# Swapping side chains in a nanobody against a DUF2835 family protein

The target is a DUF2835 family protein from Alteromonadaceae.

Target sequence: MKTYTFTLNMPYAECQDLYAEQIRFVIVRAHTGEKLQLPKENLKRFLLPNGLVGHFELKVNAQNKIISLQKLHIL

Starting nanobody, numbered sequentially along the chain: EVQLVESGGGLVQPGRSLTLSCAASGFNGPPYRMGWYRQAPGKQRELVAAISPLFESLADSVKGRFTISRDNAKNSIYLQMNSLRPEDTALYYCAATDPGDPTEYYWGQGTQVTVSS

Folding the sequences together gives this model.
Amino acid sequence: MKTYTFTLNMPYAECQDLYAEQIRFVIVRAHTGEKLQLPKENLKRFLLPNGLVGHFELKVNAQNKIISLQKLHIL
Amino acid sequence: EVQLVESGGGLVQPGRSLTLSCAASGFNGPPYRMGWYRQAPGKQRELVAAISPLFESLADSVKGRFTISRDNAKNSIYLQMNSLRPEDTALYYCAATDPGDPTEYYWGQGTQVTVSS
């Protein structure tokens, strides 16, 4: 099991890619430098009227399948 | 005055590569989000790739073939286009959001990419 953390600070206007039909996956950069490819639907559930903002924890298995994606509350 | 200047387009054979460049100037600070859009004749303009400091997006149709990158020192973005196909033929536009208002977009004039035998 691998754990990654990343930060997003995207005002609502920059979240347009989450609505684009031709985009199914997006890429975020982990704090450790890795590029993490995620289904956009995994991020859309955290979208609020003020945008997509927060610190996140991603857990994946040995085959890089997502086990969990959580928004960290204390940040 | 804000300017976005694209370059690197051309006529190439299928399977070949091109690199597009877009240089930004005149912004009051570095643009946060920059990206590439394309428009083929008779079709609507579509997002190809976008890049911001912590986030990238890439159209499914070009995933694995195109790569977006950014050089902050030159205030420029690049689109590396590998394994080009005839369906990639389009006018490619650079776009950037205003650093102070992310709802305000600026567009370049476009650079033509033609992929044909």
């Amino acid at each position: 099991m691998k754990t990654y953390t990343f930060t997003l600070n995207m005002p609502y206007a920059e979240c347009q890619d989450l609505y684009a039909e031709q985009i199914r996956f997006v890429i975020v950069r982990a704090h450790t430098g890795e590029k993490l490819q995620l289904p956009k639907e995994n991020l859309k559930r955290f979208l609020l009227p003020n945008g997509l903002v927060g610190h996140f924890e991603l857990k994946v298995n040995a085959q890089n399948k997502i086990i969990s994606l959580q928004k960290l509350h204390i940040l | 005055e804000v300017q976005l200047v694209e370059s690197g387009g051309g006529l190439v054979q299928p399977g070949r590569s091109l690199t597009l460049s877009c240089a930004a100037s005149g912004f009051n600070g570095p643009p946060y989000r920059m990206g590439w859009y394309r428009q083929a004749p008779g079709k609507q303009r579509e997002l190809v790739a976008a890049i911001s400091p912590l986030f990238e997006s890439l159209a499914d149709s070009v995933k694995g073939r195109f790569t977006i990158s950014r050089d902050n020192a030159k205030n420029s973005i690049y689109l590396q286009m590998n394994s080009l196909r005839p369906e990639d033929t389009a006018l490619y536009y650079c776009a950037a959001t205003d650093p102070g208002d992310p709802t305000e977009y600026y567009w370049g004039q476009g650079t033509q990419v033609t992929v044909s035998s």

Every structure and outcome here comes from computation, and none has been measured.

## Step 1: Phe55Met

Relative to the starting design, Phe55Met makes the nanobody a better predicted binder. In CDR2, the phenylalanine lies against the target's Met10, Val26 and Val28. Methionine keeps Met10 and Val26 and gives up Val28, while the neighbouring binder residue Leu54 gains contact with target Leu8 and Asn9. A flexible hydrophobic side chain may let this stretch of the loop settle more comfortably. The variant becomes the parent.

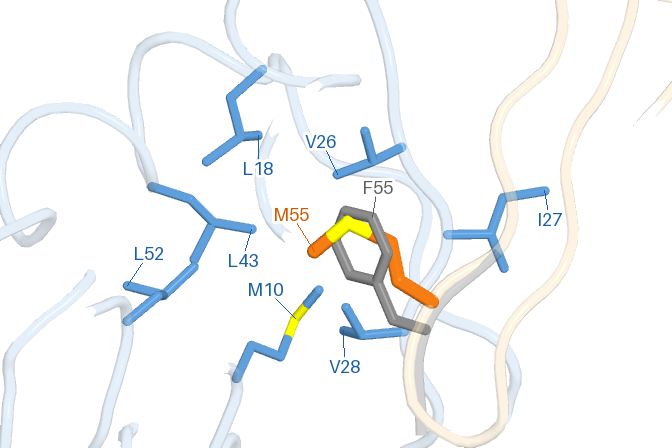
Phe55Met, with the old side chain in gray, the new one in orange and target residues, including Met10, Val26 and Val28, in blue. Here and below, any dashes link polar atoms that lie close in one sampled model; only those that persist from model to model count as bonds in the text.

## Step 2: Pro102Asn

With Pro102Asn, the nanobody is expected to bind less readily than the parent. The CDR3 proline rests on Ala13 and Glu14 in a target helix. Asparagine stays against Glu14 and hydrogen bonds to it, but loses Ala13. Apparently the new bond does not repay the loss of a compact nonpolar contact, and proline stays.

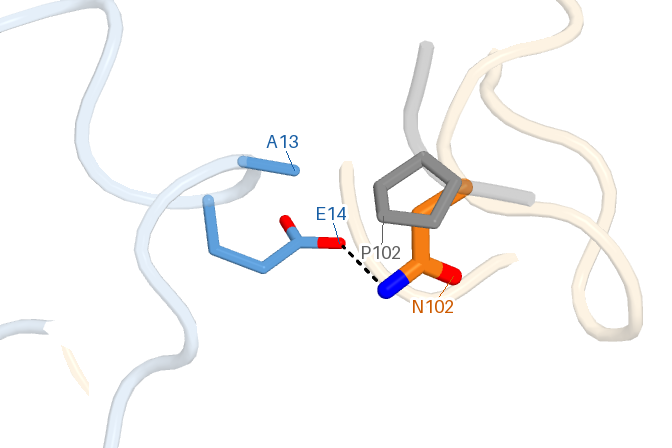
Pro102Asn beside target Ala13 and Glu14.

## Step 3: Ala59Tyr

The predicted affinity of the Ala59Tyr variant comes out far behind the parent's. This CDR2 alanine touches target Gln22. With tyrosine, the complex cannot be modelled reliably, so there are no new contacts to interpret. The ring may simply be too large for the space, and the swap is dropped.

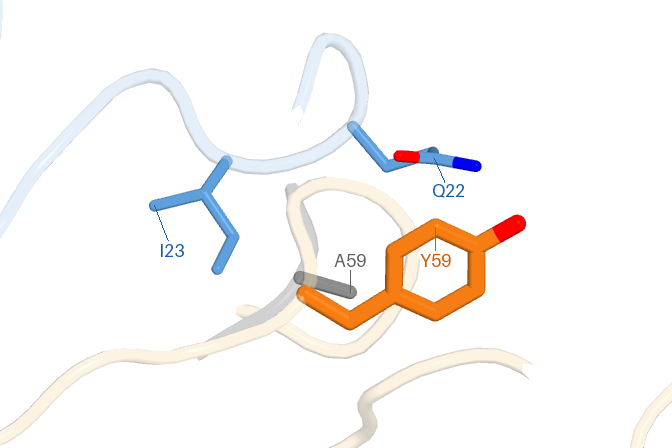
Ala59Tyr with target Gln22 and Ile23.

## Step 4: Leu58Lys

For Leu58Lys, the result is a loss in computed binding relative to the parent. The CDR2 leucine only grazes target Gln22, Ile23 and Phe25, and lysine does likewise while also brushing Ile27. A charge near these mostly hydrophobic residues could be costly, but such faint contacts do not settle the cause. Leucine is retained.

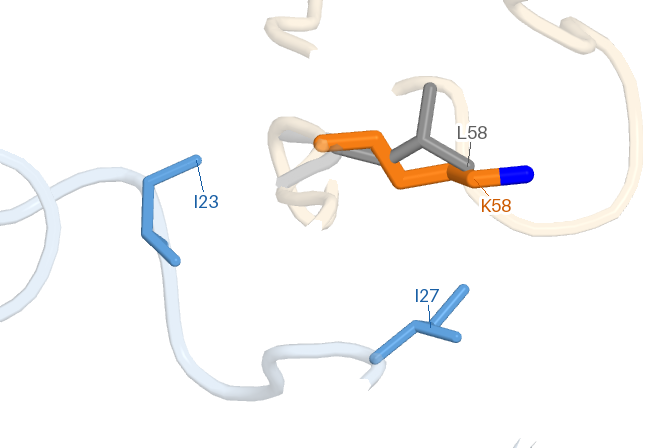
Leu58Lys near target Ile23 and Ile27.

## Step 5: Asn28Thr

After Asn28Thr, predicted affinity holds at about the parent's level. Neither side chain at this CDR1 position makes a lasting contact with the target. The binder's framework Lys63 picks up contact with target Gln37, to no evident benefit, and the swap is not carried forward.

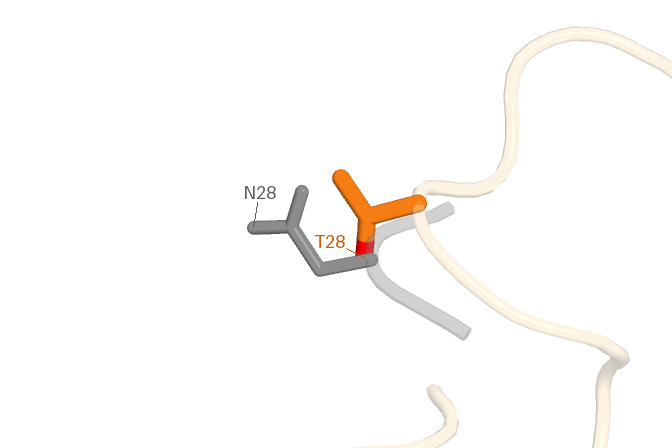
Asn28Thr, with no target residue near enough to draw.

## Step 6: Pro102Trp

Upon the Pro102Trp swap, the complex is predicted to form less readily than with the parent. Proline sits against target Ala13 and Glu14, whereas the tryptophan variant has no dependable placement on the target. Taken with the asparagine result, this suggests that the helix surface prefers something small and nonpolar. The parent is unchanged.

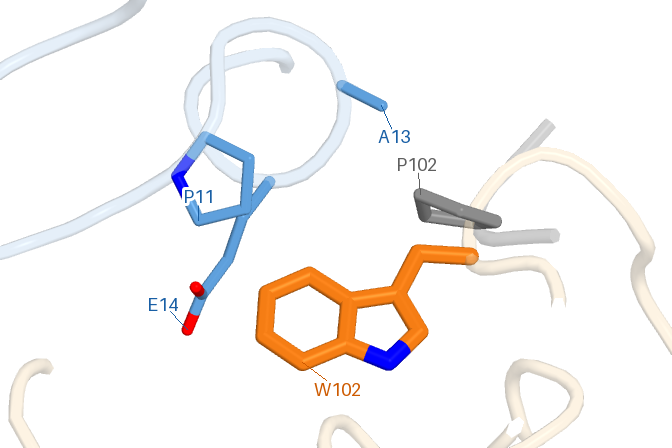
Pro102Trp with target Pro11, Ala13 and Glu14.

## Step 7: Leu54Phe

Compared with the parent, Leu54Phe makes the nanobody a far better predicted binder. Both side chains at this CDR2 position lie along target Leu8, Asn9 and Met10, but next door the binder's Met55 now reaches target Leu18. The gain may therefore reflect better seating of the loop more than any need for an aromatic ring. This is the new parent.

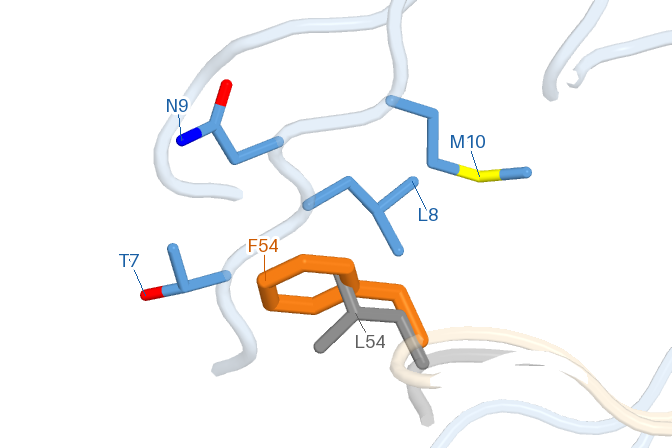
Leu54Phe alongside target Thr7, Leu8, Asn9 and Met10.

## Step 8: Phe54Asp

Carrying Phe54Asp, the nanobody is expected to bind more readily than the parent. Aspartate preserves the contacts with target Leu8, Asn9 and Met10 and adds a hydrogen bond to the backbone of Asn9. The binder's Tyr32 also gains contact with target Met10.

A strand can offer free backbone groups as well as side chains, and a short carboxylate is a good acceptor for a backbone NH. That probably explains how a charged residue improves on a hydrophobic one here. The parent now carries Asp54 and Met55.

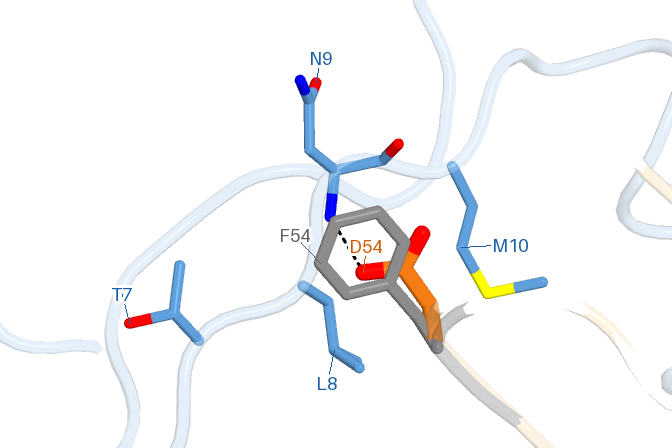
Phe54Asp alongside target Thr7, Leu8, Asn9 and Met10.

## Step 9: Ser57Gly

Set against the parent, the Ser57Gly variant falls far behind in modelled affinity. The CDR2 serine hydrogen bonds to target Asp17 and fits against both Asp17 and Ile23. Glycine hardly reaches either, and the binder's Asp54 loses its packing against target Asn9. Removing the hydroxyl likely costs a key polar anchor, and glycine may loosen the loop as well. Serine stays.

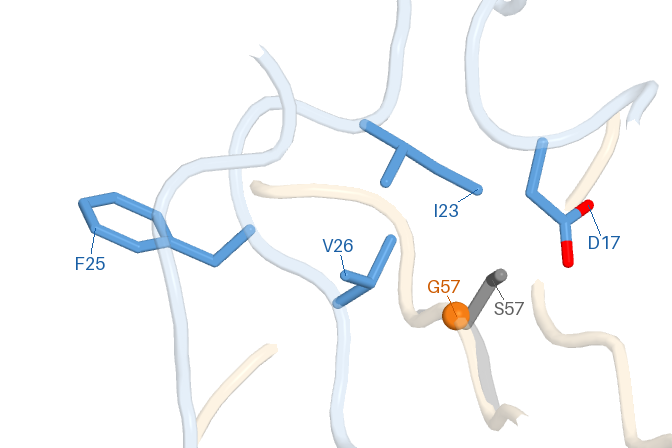
Ser57Gly with target Asp17, Ile23, Phe25 and Val26.

## Step 10: Pro102Ala

For Pro102Ala, computed binding is roughly on a par with the parent. Alanine covers target Ala13 and Glu14 as proline does. The proline ring thus seems dispensable, provided a small nonpolar group meets the helix. With nothing gained, the parent keeps proline.

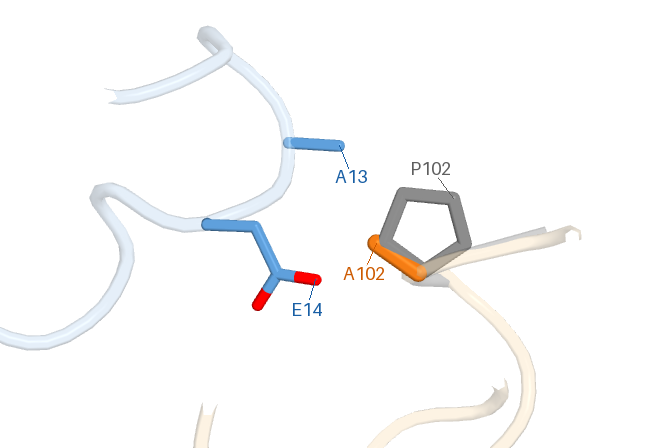
Pro102Ala beside target Ala13 and Glu14.

## Step 11: Glu104Ile

Following Glu104Ile, predicted affinity stays about where the parent has it. This CDR3 position has no persistent target contact with either residue, which fits its indifference to so large a change in chemistry. The swap is not kept.

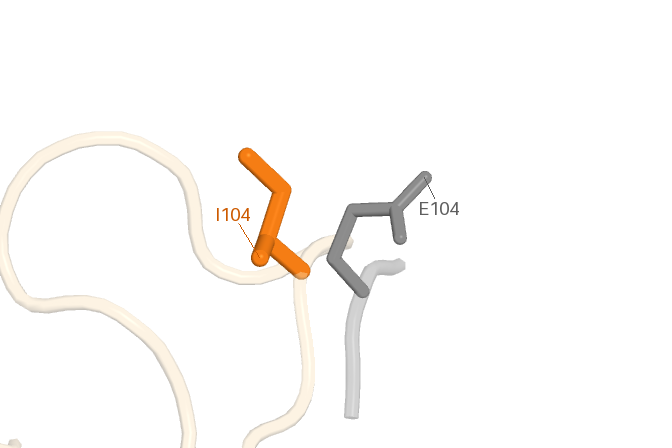
Glu104Ile, with no target residue close enough to show.

## Step 12: Arg33Ser

With Arg33Ser, the complex is predicted to form far less readily than with the parent. The CDR1 arginine leans on target Gln16 and forms a salt bridge with Asp17. Serine loses both and merely skims Glu14. It presumably lacks the reach and the positive charge that suit this acidic helix, so arginine remains.

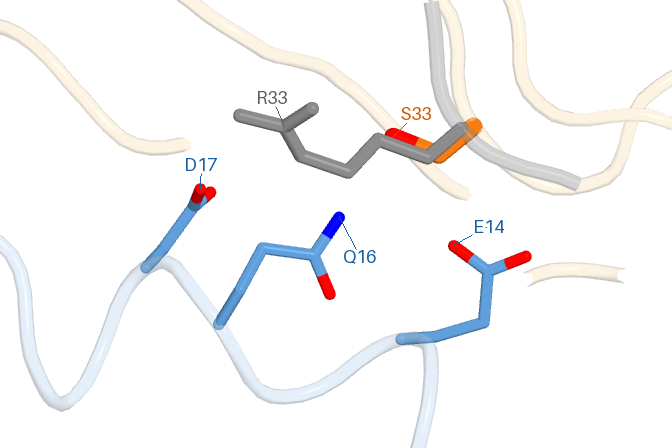
Arg33Ser with target Glu14, Gln16 and Asp17.

## Step 13: Glu56Asn

Glu56Asn makes the nanobody a poorer predicted binder than the parent. The CDR2 glutamate has a main-chain hydrogen bond with the backbone of target Ile27 and a salt bridge with Lys35. Asparagine keeps only the backbone bond. Elsewhere, binder Leu47 gains a backbone hydrogen bond to target Gln22, and binder Tyr32 loses target Met10. The likely cost is giving up the salt bridge with no side-chain contact in its place, and the swap is set aside.

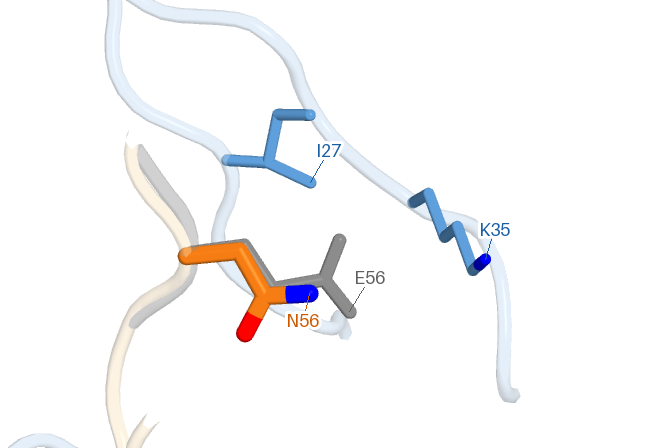
Glu56Asn next to target Ile27 and Lys35.

## Step 14: Glu56Phe

Given Glu56Phe, the nanobody is expected to bind less readily than the parent. The backbone bond to target Ile27 survives, and the ring lies on Ile27 and Lys35 in place of the salt bridge. However, binder Tyr32 loses its packing against target Pro11, as does binder Asp54 against target Asn9. Accommodating the ring may shift the rest of the interface. The parent stands.

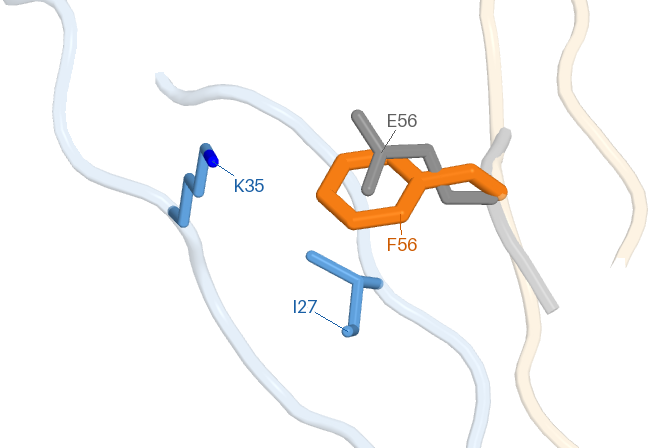
Glu56Phe next to target Ile27 and Lys35.

## Step 15: Tyr32Met

The computed affinity of the Tyr32Met variant trails the parent's. In CDR1, tyrosine spans target Met10, Pro11 and Glu14, while methionine retains only Glu14. The binder's Thr97 also loses its hydrogen bond and packing with target Glu14, and binder Asp54 its packing with target Asn9. The broad ring seems to cover this patch and help position nearby contacts, so it stays.

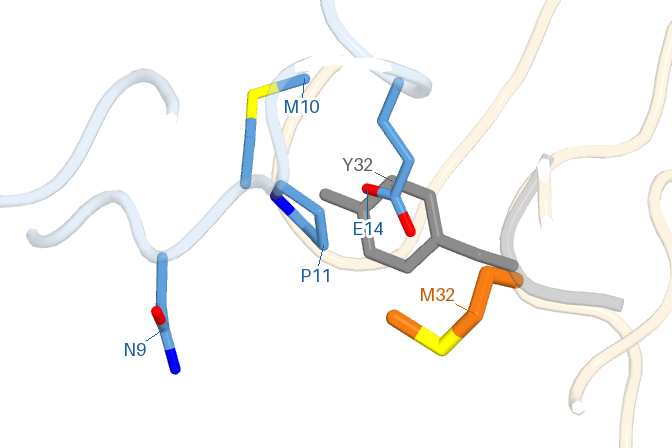
Tyr32Met with target Asn9, Met10, Pro11 and Glu14.

## Step 16: Arg33Asn

For Arg33Asn, the result is a large loss in predicted binding against the parent. Arginine's contact with target Gln16 and salt bridge to Asp17 give way to glancing contacts with Glu14 and Asp17. The binder's framework Asp60 also loses its hydrogen bond to the backbone of target Arg24. As with serine, a short neutral side chain appears unable to stand in for arginine, which is retained.

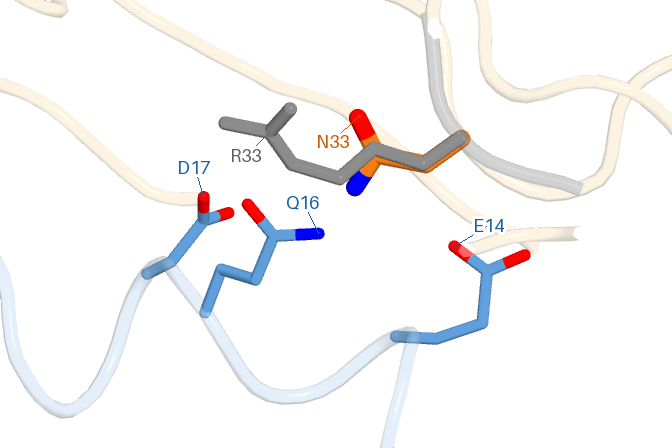
Arg33Asn with target Glu14, Gln16 and Asp17.

## Step 17: Glu56Ile

After Glu56Ile, modelled affinity holds close to the parent's. Isoleucine gives up the salt bridge to target Lys35, but keeps the backbone bond to Ile27 and adds packing against that residue. Beta-branched side chains suit strand conformations, and this, with the hydrophobic contact, may offset the lost charge pair. The parent keeps glutamate.

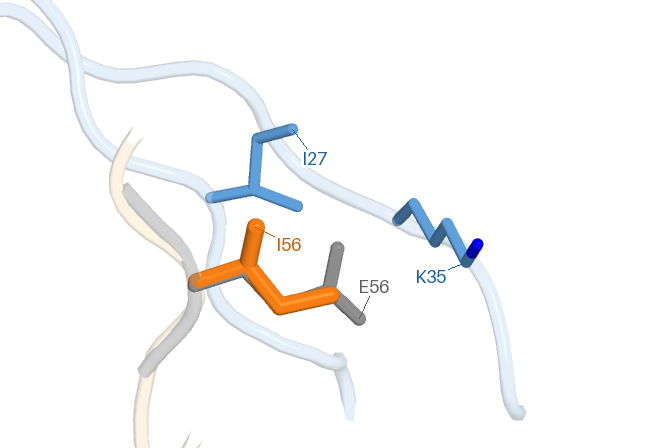
Glu56Ile next to target Ile27 and Lys35.

## Step 18: Gly29Phe

Upon Gly29Phe, the complex is expected to form far less readily than with the parent. Neither residue at this CDR1 position holds a contact with the target, yet binder Tyr32 comes away from target Met10, Pro11 and Glu14. The effect looks indirect: glycine may allow a loop shape that presents the tyrosine. The swap is discarded.

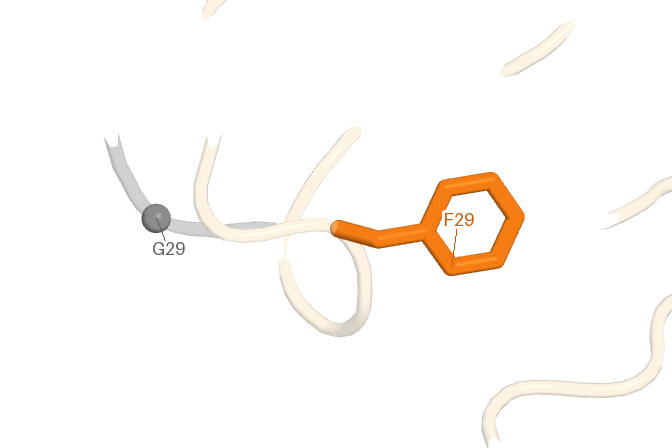
Gly29Phe, with the old binder laid onto the new pose and no target residue near enough to draw.

## The final design

The best design is the one from step 8, which differs from the start by Leu54Asp + Phe55Met. It is predicted to bind far better than the starting nanobody, and its interface is modelled with confidence.

Final sequence: EVQLVESGGGLVQPGRSLTLSCAASGFNGPPYRMGWYRQAPGKQRELVAAISPDMESLADSVKGRFTISRDNAKNSIYLQMNSLRPEDTALYYCAATDPGDPTEYYWGQGTQVTVSS

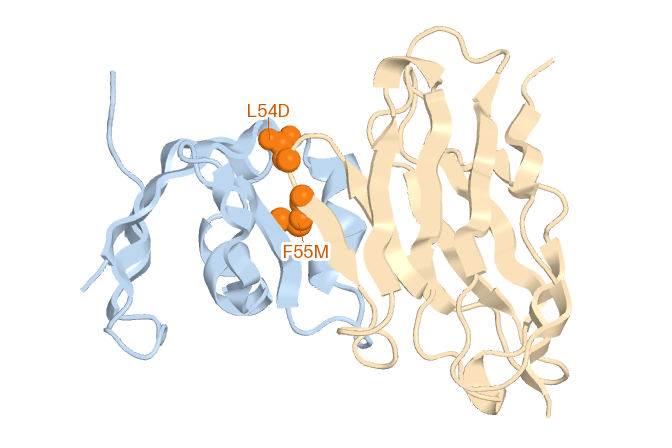
The whole final complex, with the target in pale blue, the binder in pale orange and the side chains that differ from the start as orange spheres.

## What this target wants from a binder

The predictions favor a CDR2 that combines backbone hydrogen bonds with hydrophobic packing. Binder Asp54 bonds to the backbone of target Asn9, and the flexible Met55 beside it meets target Met10, Leu18 and Val26. Binder position 56 pairs with the backbone of target Ile27, and does about equally well with glutamate reaching target Lys35 or isoleucine resting on Ile27.

Around the target's acidic helix, they favor the binder's long, positive Arg33 and the hydroxyl of its Ser57, both directed at target Asp17. They also favor the ring of binder Tyr32 over target Met10, Pro11 and Glu14, and a small nonpolar residue at binder position 102. In the final model, binder Asp60, Thr97 and Tyr105 add polar contacts with target Arg24, Glu14 and Gln16 respectively, though no swap tests them.

The predictions weigh most heavily against shortening the binder's Arg33 or Ser57 and against putting a large ring at its Gly29 or Ala59. They also disfavor methionine at binder position 32, asparagine or phenylalanine at 56, lysine at 58, and asparagine or tryptophan at 102.